A binding site that mixes greasy side chains with charged ones poses a chemical problem: a partner must cover the nonpolar surface without stranding a charge away from water. The target here, an RNA polymerase sigma-70 region 2 domain-containing protein from Mycoplasmatota, offered such a site, largely on helices. Every structure and binding outcome below was computed, with no experimental measurement behind it.

The target sequence: MNFRDYNDFEIINLVKQGDEEAFKLMVDKYRFLVAKKIKNFNLMTDFDDCFQEALMILHRSIIKFDESYNRTFTRYFESNLINFLITFKNKKIRYQSFKVEKLPIIYDDFIKEDEKIYFQDQEVIKAFSSLSDFEKKVFKVRIIDKKNIIECAEILNCEEKQVYNAVDRIRKKIKLHLMT

The starting design, a 76-residue helical minibinder: DRDRIARLLRFLFREGLSAYASGEITAEELPAFLLQLILFAFLKSDDDDDDDDFSDFFGLDPDEEERLREFFEIFQ

Predicted complex (target, then binder):
Amino acid sequence: MNFRDYNDFEIINLVKQGDEEAFKLMVDKYRFLVAKKIKNFNLMTDFDDCFQEALMILHRSIIKFDESYNRTFTRYFESNLINFLITFKNKKIRYQSFKVEKLPIIYDDFIKEDEKIYFQDQEVIKAFSSLSDFEKKVFKVRIIDKKNIIECAEILNCEEKQVYNAVDRIRKKIKLHLMT
Amino acid sequence: DRDRIARLLRFLFREGLSAYASGEITAEELPAFLLQLILFAFLKSDDDDDDDDFSDFFGLDPDEEERLREFFEIFQ
Repeated sequence: MNFRDYNDFEIINLVKQGDEEAFKLMVDKYRFLVAKKIKNFNLMTDFDDCFQEALMILHRSIIKFDESYNRTFTRYFESNLINFLITFKNKKIRYQSFKVEKLPIIYDDFIKEDEKIYFQDQEVIKAFSSLSDFEKKVFKVRIIDKKNIIECAEILNCEEKQVYNAVDRIRKKIKLHLMT
Repeated sequence: DRDRIARLLRFLFREGLSAYASGEITAEELPAFLLQLILFAFLKSDDDDDDDDFSDFFGLDPDEEERLREFFEIFQ
């Protein structure tokens, strides 16, 4: 369908009706504005995530747009986009501040210098991912669910020796990834 | 000093949940943070500690323990 003769209101109504080509036209119309706002918020390292969320916001803005509020669609969408980017930026700053500023101070109050270990999230994920499927099951039942060795062996239908050996392997693998 | 480490882990766990409720930590970030605390406690239990008494490190109430289990399931 050729949309060059349609006004913005007609395109919005087509999107509300589920017209995918009308939505692609709206994406094409607003992609530069979205990219510029992401750049202006200094979020280029998160560009793909922010852009995908912005497209979802665009779609929701189209569905919810009400002309009775005496507002252009562009101003309505831009406001929703800016609100998202402010929230996204603040959460990223808060988490970085929590990890960089709060954790070291808390450690200094409670932990000896040789016990101060600050793990990056990716290192923690890699350490746990290095465990075999059986080791992950043992970790859950033994450490998370707090079952004793006998109970673990019964639940996992294995020998107590296998649970002992798995716990030992888990400690060695975790130490390898998270400590020297 | 085992008591100091236990107080630290409990404080950090509760700070993590508070940060999640306030939006400082997202649902995607919280599991990795909580796993870090669990692994640290697990590694420290190797220092002559009773391995069966893992809950004493955190001092969590039943609701907090259930939330820990729920977040751990997301990680698998």

Each step altered the baseline, the best design up to that point. Changed residues always belong to the binder, and the residues they touched to the target.

The first step was Phe72→His, in helix 4, where the phenyl ring lay against Phe128, Phe139, Lys140 and Ile144. Against the baseline, the variant lost heavily on predicted affinity, and its placement on the target was uncertain. A polar imidazole probably suited this mostly greasy patch poorly.

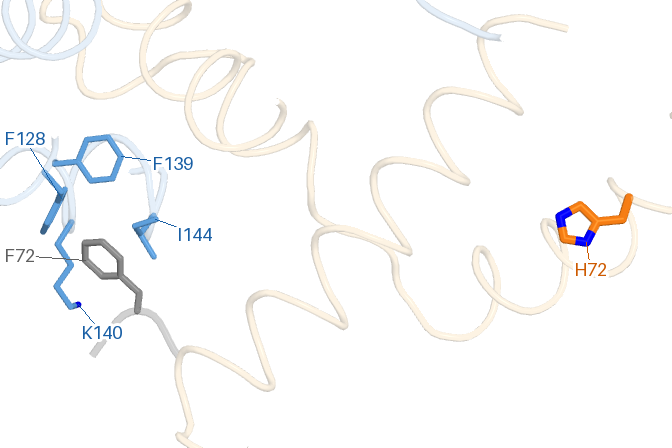
Phe72→His overlaid on the earlier pose near Phe128, Phe139, Lys140 and Ile144, with the old side chain gray, the new one orange and target residues blue. The close-ups each come from a single predicted structure, whose polar contacts are dashed; a bond that most other predictions lack is treated as absent in the text.

Glu29→Thr/Ala32→Asp altered helix 2, where the glutamate touched Tyr95 and the alanine Asp121. The result was a large loss in predicted affinity, with no dependable binding geometry. An aspartate facing the target's Asp121 may have been repelled, although neither change was tested alone.

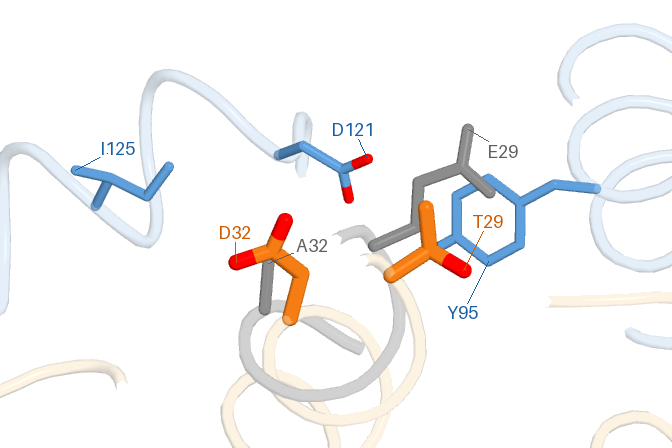
Glu29→Thr/Ala32→Asp, with target Tyr95, Asp121 and Ile125.

In Leu12→Ile/Lys44→Glu, the leucine of helix 1 had rested on Leu103 and Ile106, and the lysine of helix 2 had formed a salt bridge with Glu115. The pair was predicted to leave a much poorer binder, without a reliable pose. Reversing the charge opposite Glu115 was a plausible cause, but isoleucine's different branching could also have mattered.

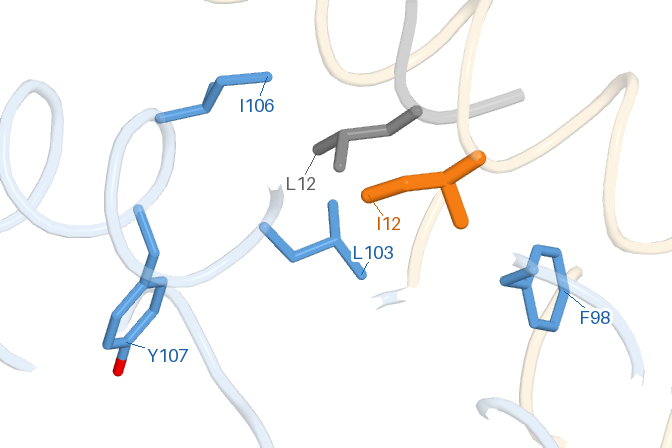
Leu12→Ile, with target Phe98, Leu103, Ile106 and Tyr107.

Next came Glu15→Leu/Glu24→Ile/Asp46→Tyr/Phe75→Ile. Glu15 grazed Phe98, the loop residue Glu24 paired with Lys102, Asp46 in another loop brushed Arg171, and Phe75 leaned on Ile125 and Phe128. Predicted affinity fell steeply, and no trustworthy complex emerged. Three acids and an aromatic ring had gone together, so the cause could not be assigned.

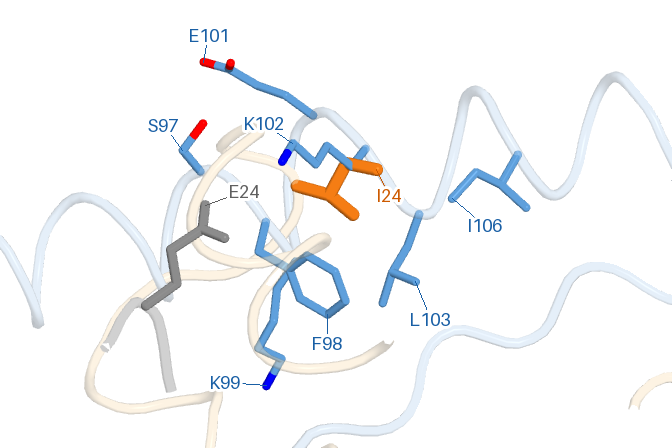
Glu24→Ile overlaid on the earlier pose, near target Phe98, Lys102 and Leu103.

Glu15→Asp shortened a helix 1 side chain that only skimmed Phe98. In the model, the binder appeared to bind far less tightly and had no clear placement. So faint a contact did not explain this, though aspartate's shorter reach and weaker preference for helices may have contributed.

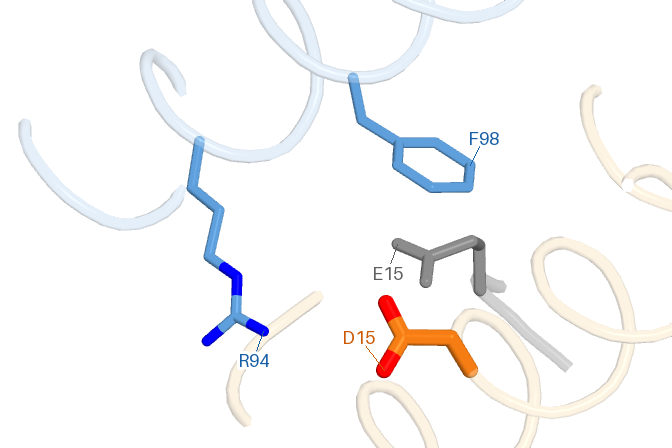
Glu15→Asp, with target Arg94 and Phe98.

Consider Gln36→Lys/Asp46→Gly. The glutamine, in helix 2, lay against Phe119 and Val124, while the aspartate scarcely reached Arg171. The pair hurt predicted binding and left the pose in doubt. Bringing a charge against those nonpolar residues could have been costly, as could loosening the loop with glycine.

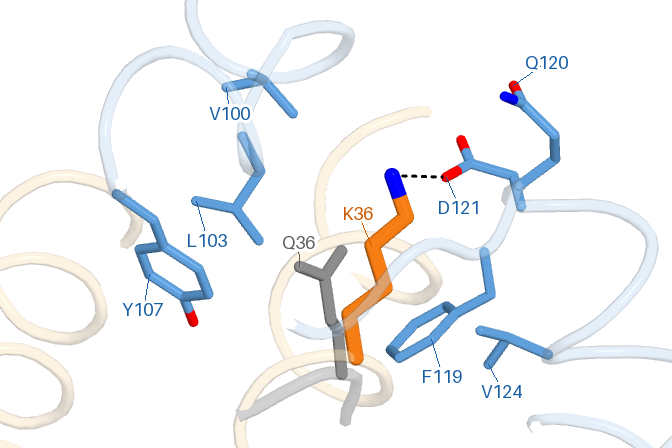
Gln36→Lys, with target Phe119, Asp121 and Val124.

Phe42→Ser replaced a helix 2 residue that nestled among Ile143, Val167, Ile170 and Arg171, with a backbone hydrogen bond to that arginine. The variant lost to the baseline by a wide margin in predicted affinity, and could not be placed with confidence. Small, polar serine presumably left this hydrophobic surface uncovered.

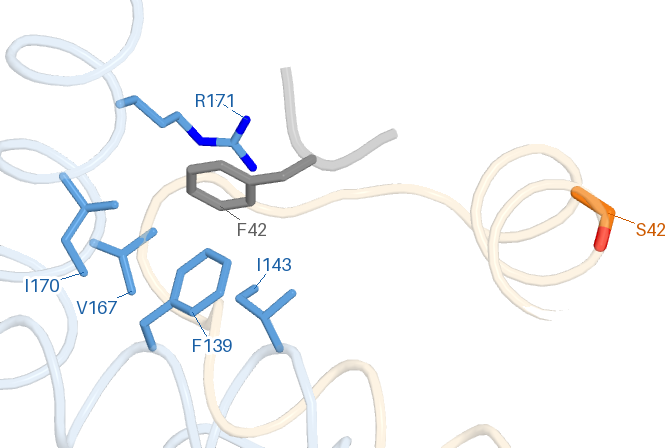
Phe42→Ser overlaid on the earlier pose, near target Ile143, Val167, Ile170 and Arg171.

Phe33→Asp/Phe42→His/Asp46→Ser/Phe75→Tyr followed. Phe33 had covered Phe98 and Leu103, Phe42 the patch around Ile143, and Phe75 Ile125 and Phe128; Asp46 was at the edge of Arg171. The calculation returned a large loss in affinity and no convincing complex. Making three nonpolar contact residues more polar was the likely trouble, although their shares were unknown.

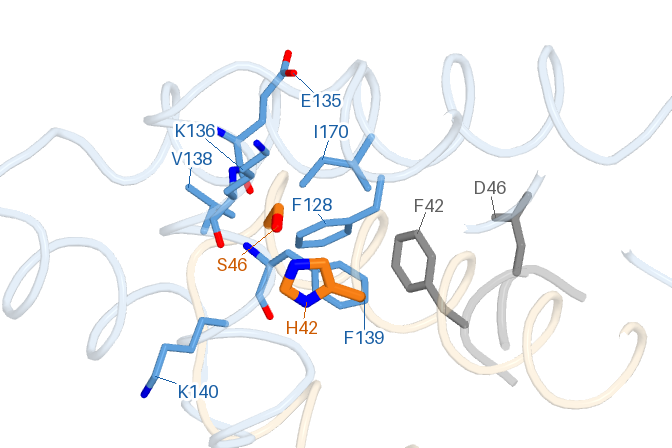
Phe42→His and Asp46→Ser overlaid on the earlier pose, with target Phe128, Phe139 and Ile170.

Glu24→Trp/Leu35→Trp replaced the salt-bridge partner of Lys102 and a helix 2 leucine that sat on Val124 and Phe128. This was predicted to make a far poorer binder, of uncertain orientation. A bulky indole may not have fitted the leucine's space, and the lost charge pair may have added to the cost.

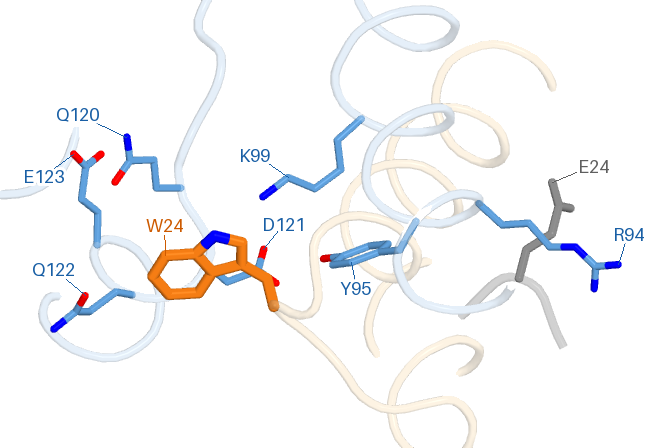
Glu24→Trp overlaid on the earlier pose, near target Arg94, Tyr95 and Lys99.

Glu15→His returned to the glutamate that grazed Phe98. Predicted affinity fell, though less than with aspartate, and the pose was again unreliable. Neither keeping the charge on a shorter chain nor offering a ring had replaced glutamate, for reasons the starting contacts did not reveal.

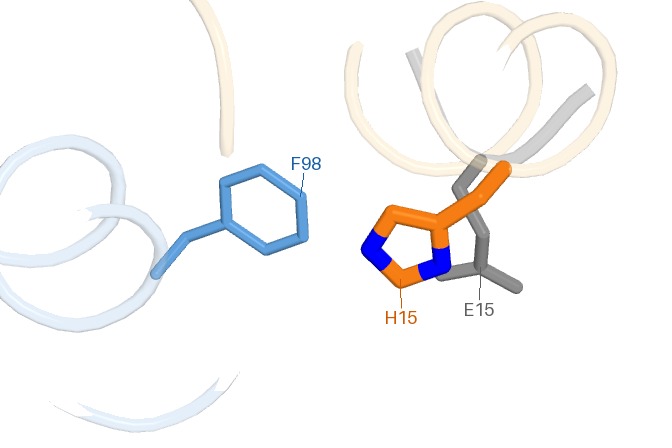
Glu15→His, with target Phe98.

Ala32→Val enlarged the helix 2 side chain that touched Asp121. The binder appeared, in the model, to bind more tightly, and this variant became the baseline. Valine kept Asp121 and also reached Val124 and Ile125, so its extra methyl groups probably buried nonpolar surface that alanine had missed. Elsewhere, the binder's Gln36 gained a hydrogen bond to the backbone of target Phe119.

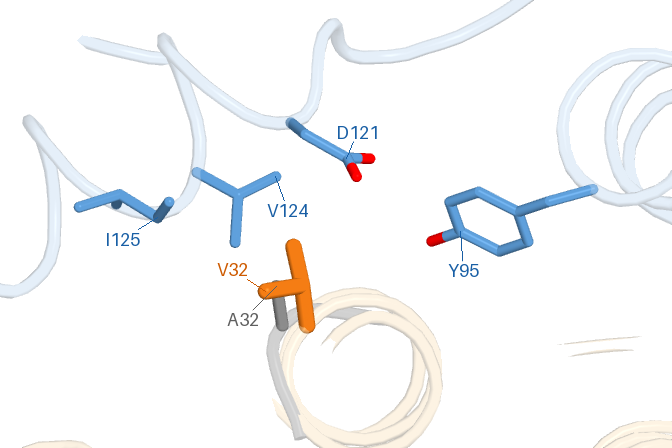
Ala32→Val, with target Asp121, Val124 and Ile125.

Now take Ile38→Val/Phe72→Met. The isoleucine, in helix 2, touched Phe139 and Ile144, both of which Phe72 also met, along with Phe128 and Lys140. The pair helped predicted binding and was carried forward. Valine kept both partners, while methionine kept only Ile144, so the contacts did not readily explain the gain; smaller side chains may have eased crowding. Set beside the histidine result, this suggested that position 72 needed nonpolar character more than a ring.

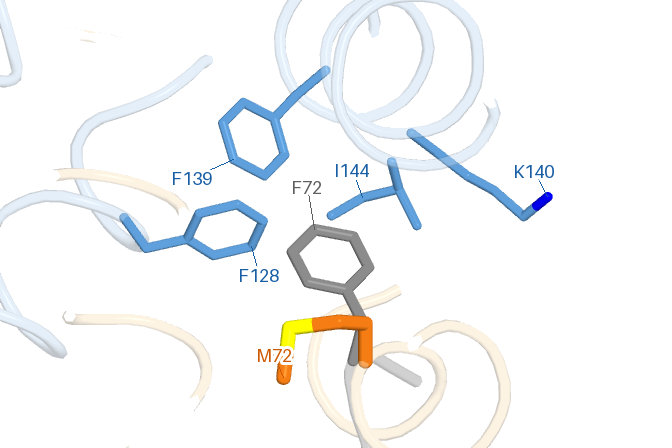
Phe72→Met, with target Phe128, Phe139, Lys140 and Ile144.

Glu29→Asn/Leu39→Lys changed the glutamate beside Tyr95 and a helix 2 leucine lying on Phe139 and Ile174. Against the new baseline, the variant lost badly on predicted affinity and lacked a credible pose. Burying lysine's charge among hydrophobic residues seemed the likelier cause, though asparagine could not be excluded.

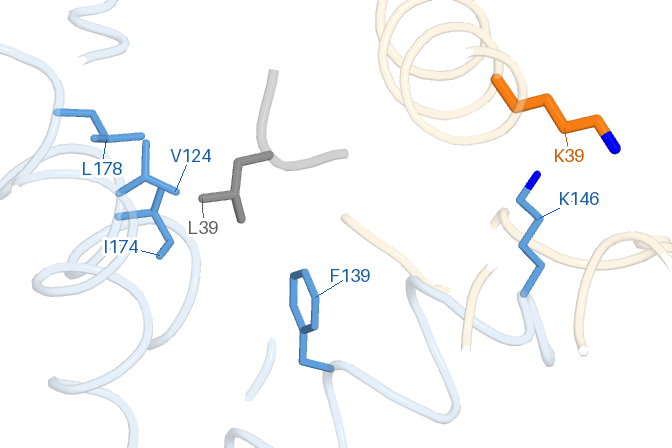
Leu39→Lys overlaid on the earlier pose, near target Val124, Phe139, Ile174 and Leu178.

The next step was Leu39→Met/Phe42→Leu/Ser55→Asp/Gln76→Phe. Leu39 met Phe139 and Ile174, Phe42 occupied the patch from Ile143 to Arg171, Ser55 in helix 3 touched Lys146, and the terminal Gln76 touched Lys140. The calculation showed a gain in affinity, and all four changes entered the baseline.

Met39 traded Phe139 for Val124, Ala127, Phe128 and Leu178 while retaining Ile174. Leu42 gave up Val167 and Ile170 but kept Ile143 and the backbone hydrogen bond to Arg171. Asp55 formed a salt bridge with Arg142 and a backbone hydrogen bond to Lys146. Phe76 spread over Phe128, Lys136, Phe139, Lys140 and Ile144, much of the surface that Phe72 once covered. Broader nonpolar coverage and the new charge pair plausibly helped, but no single change could be credited.

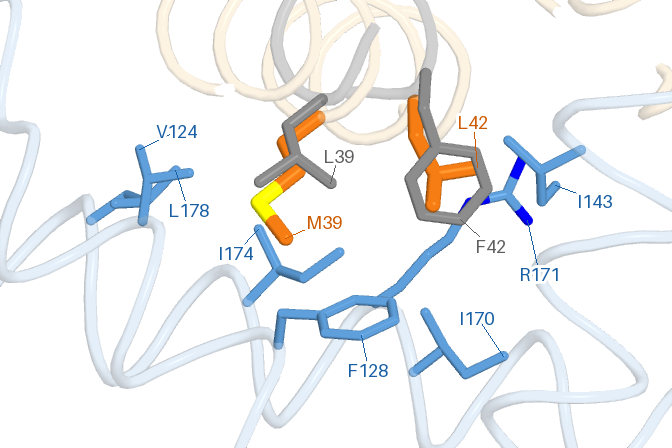
Leu39→Met and Phe42→Leu, with target Val124, Phe128, Ile143, Arg171, Ile174 and Leu178.

Asp47→Pro altered a loop residue with no lasting target contact. It was predicted to leave binding essentially unchanged, so the baseline stood. Proline did touch Arg171, but this contact apparently added little.

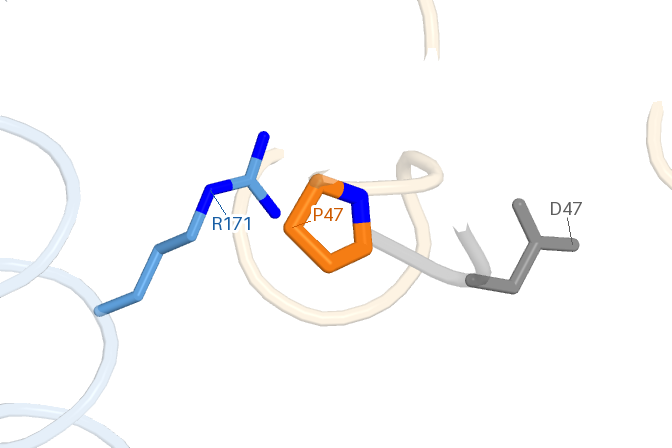
Asp47→Pro beside target Arg171, with the old binder overlaid on the new pose.

In Leu12→Gln/Asp46→Gly, the leucine had been lying on Leu103 and Tyr107, and the aspartate against Arg171. Predicted affinity stayed about where it was, and neither change was kept. Glutamine retained only Leu103, and glycine hardly reached Arg171, so both positions seemed tolerant. In hindsight, this pointed toward Gln36→Lys and Lys44→Glu in the earlier paired losses, although the baseline had since changed.

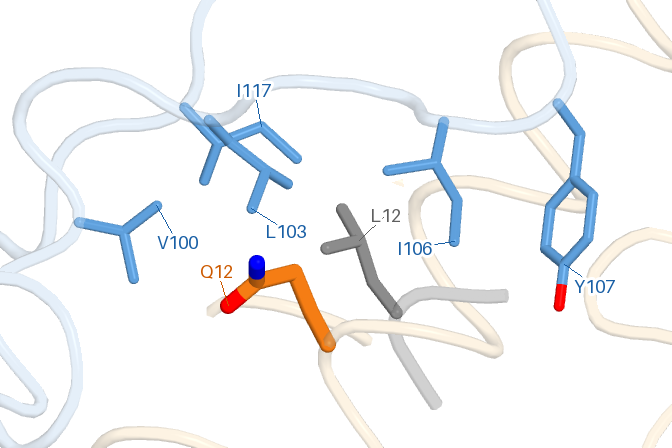
Leu12→Gln, with target Leu103, Ile106 and Tyr107.

Leu12→Gln/Glu24→Arg/Glu29→Gln/Arg69→Lys revisited the same leucine. In this baseline, Glu24 made a backbone hydrogen bond to Arg94, Glu29 paired with Arg94 and touched Tyr95, and Arg69 in helix 4 lay on Ile144 and Asp145. The modelled binder appeared to bind about as tightly, and the baseline was retained. The pose shifted: Gln12 only brushed Ile105 and Tyr107, Arg24 grazed Pro104, and Gln29 moved to Leu103, while Lys69 kept arginine's partners. This part of the interface apparently allowed more than one arrangement.

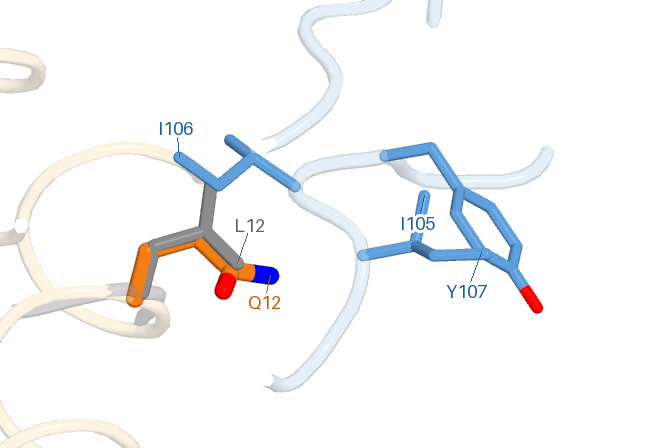
Leu12→Gln near target Ile105, Ile106 and Tyr107, with the old binder overlaid on the new pose.

The best design overall thus carried Ala32→Val/Ile38→Val/Leu39→Met/Phe42→Leu/Ser55→Asp/Phe72→Met/Gln76→Phe. It was predicted to bind far better than the start, with a confidently modelled interface.

Its sequence: DRDRIARLLRFLFREGLSAYASGEITAEELPVFLLQLVMFALLKSDDDDDDDDFDDFFGLDPDEEERLREFMEIFF

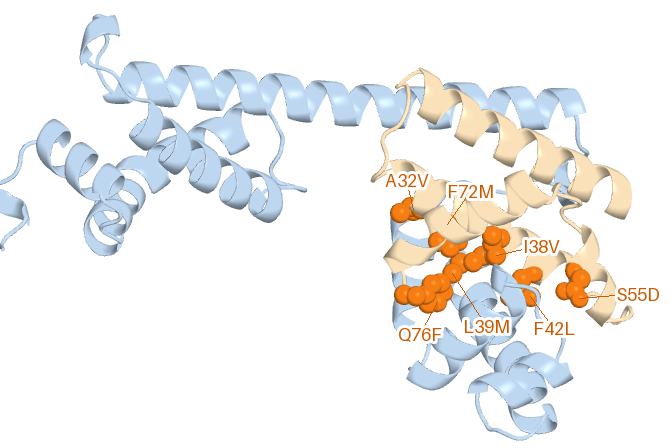
The final complex, with the target pale blue, the binder pale orange and the side chains that differ from the start as orange spheres.

For this target, the predictions favored a nonpolar face on binder helix 2: valine at 32 against target Ile125, leucine at 35 and methionine at 39 over Val124 and Phe128, valine at 38 on Ile144, and leucine at 42 on Ile143. Methionine at 72 and phenylalanine at 76 extended that cover around Phe139 and Ile144. Several of these arrived together, so they were supported as combinations.

Around this core, the favored design set acids against the target's basic residues, including Asp55 with Arg142 and Glu15 with Lys102, and kept an uncharged glutamine at 36. Positions 12, 46 and 47 looked more forgiving. The predictions argued against serine at 42, histidine at 72, and aspartate or histidine at 15. Less certainly, because other changes accompanied them, they disfavored charges at 32, 33, 36 and 39, an acid at 44 and tryptophan at 35.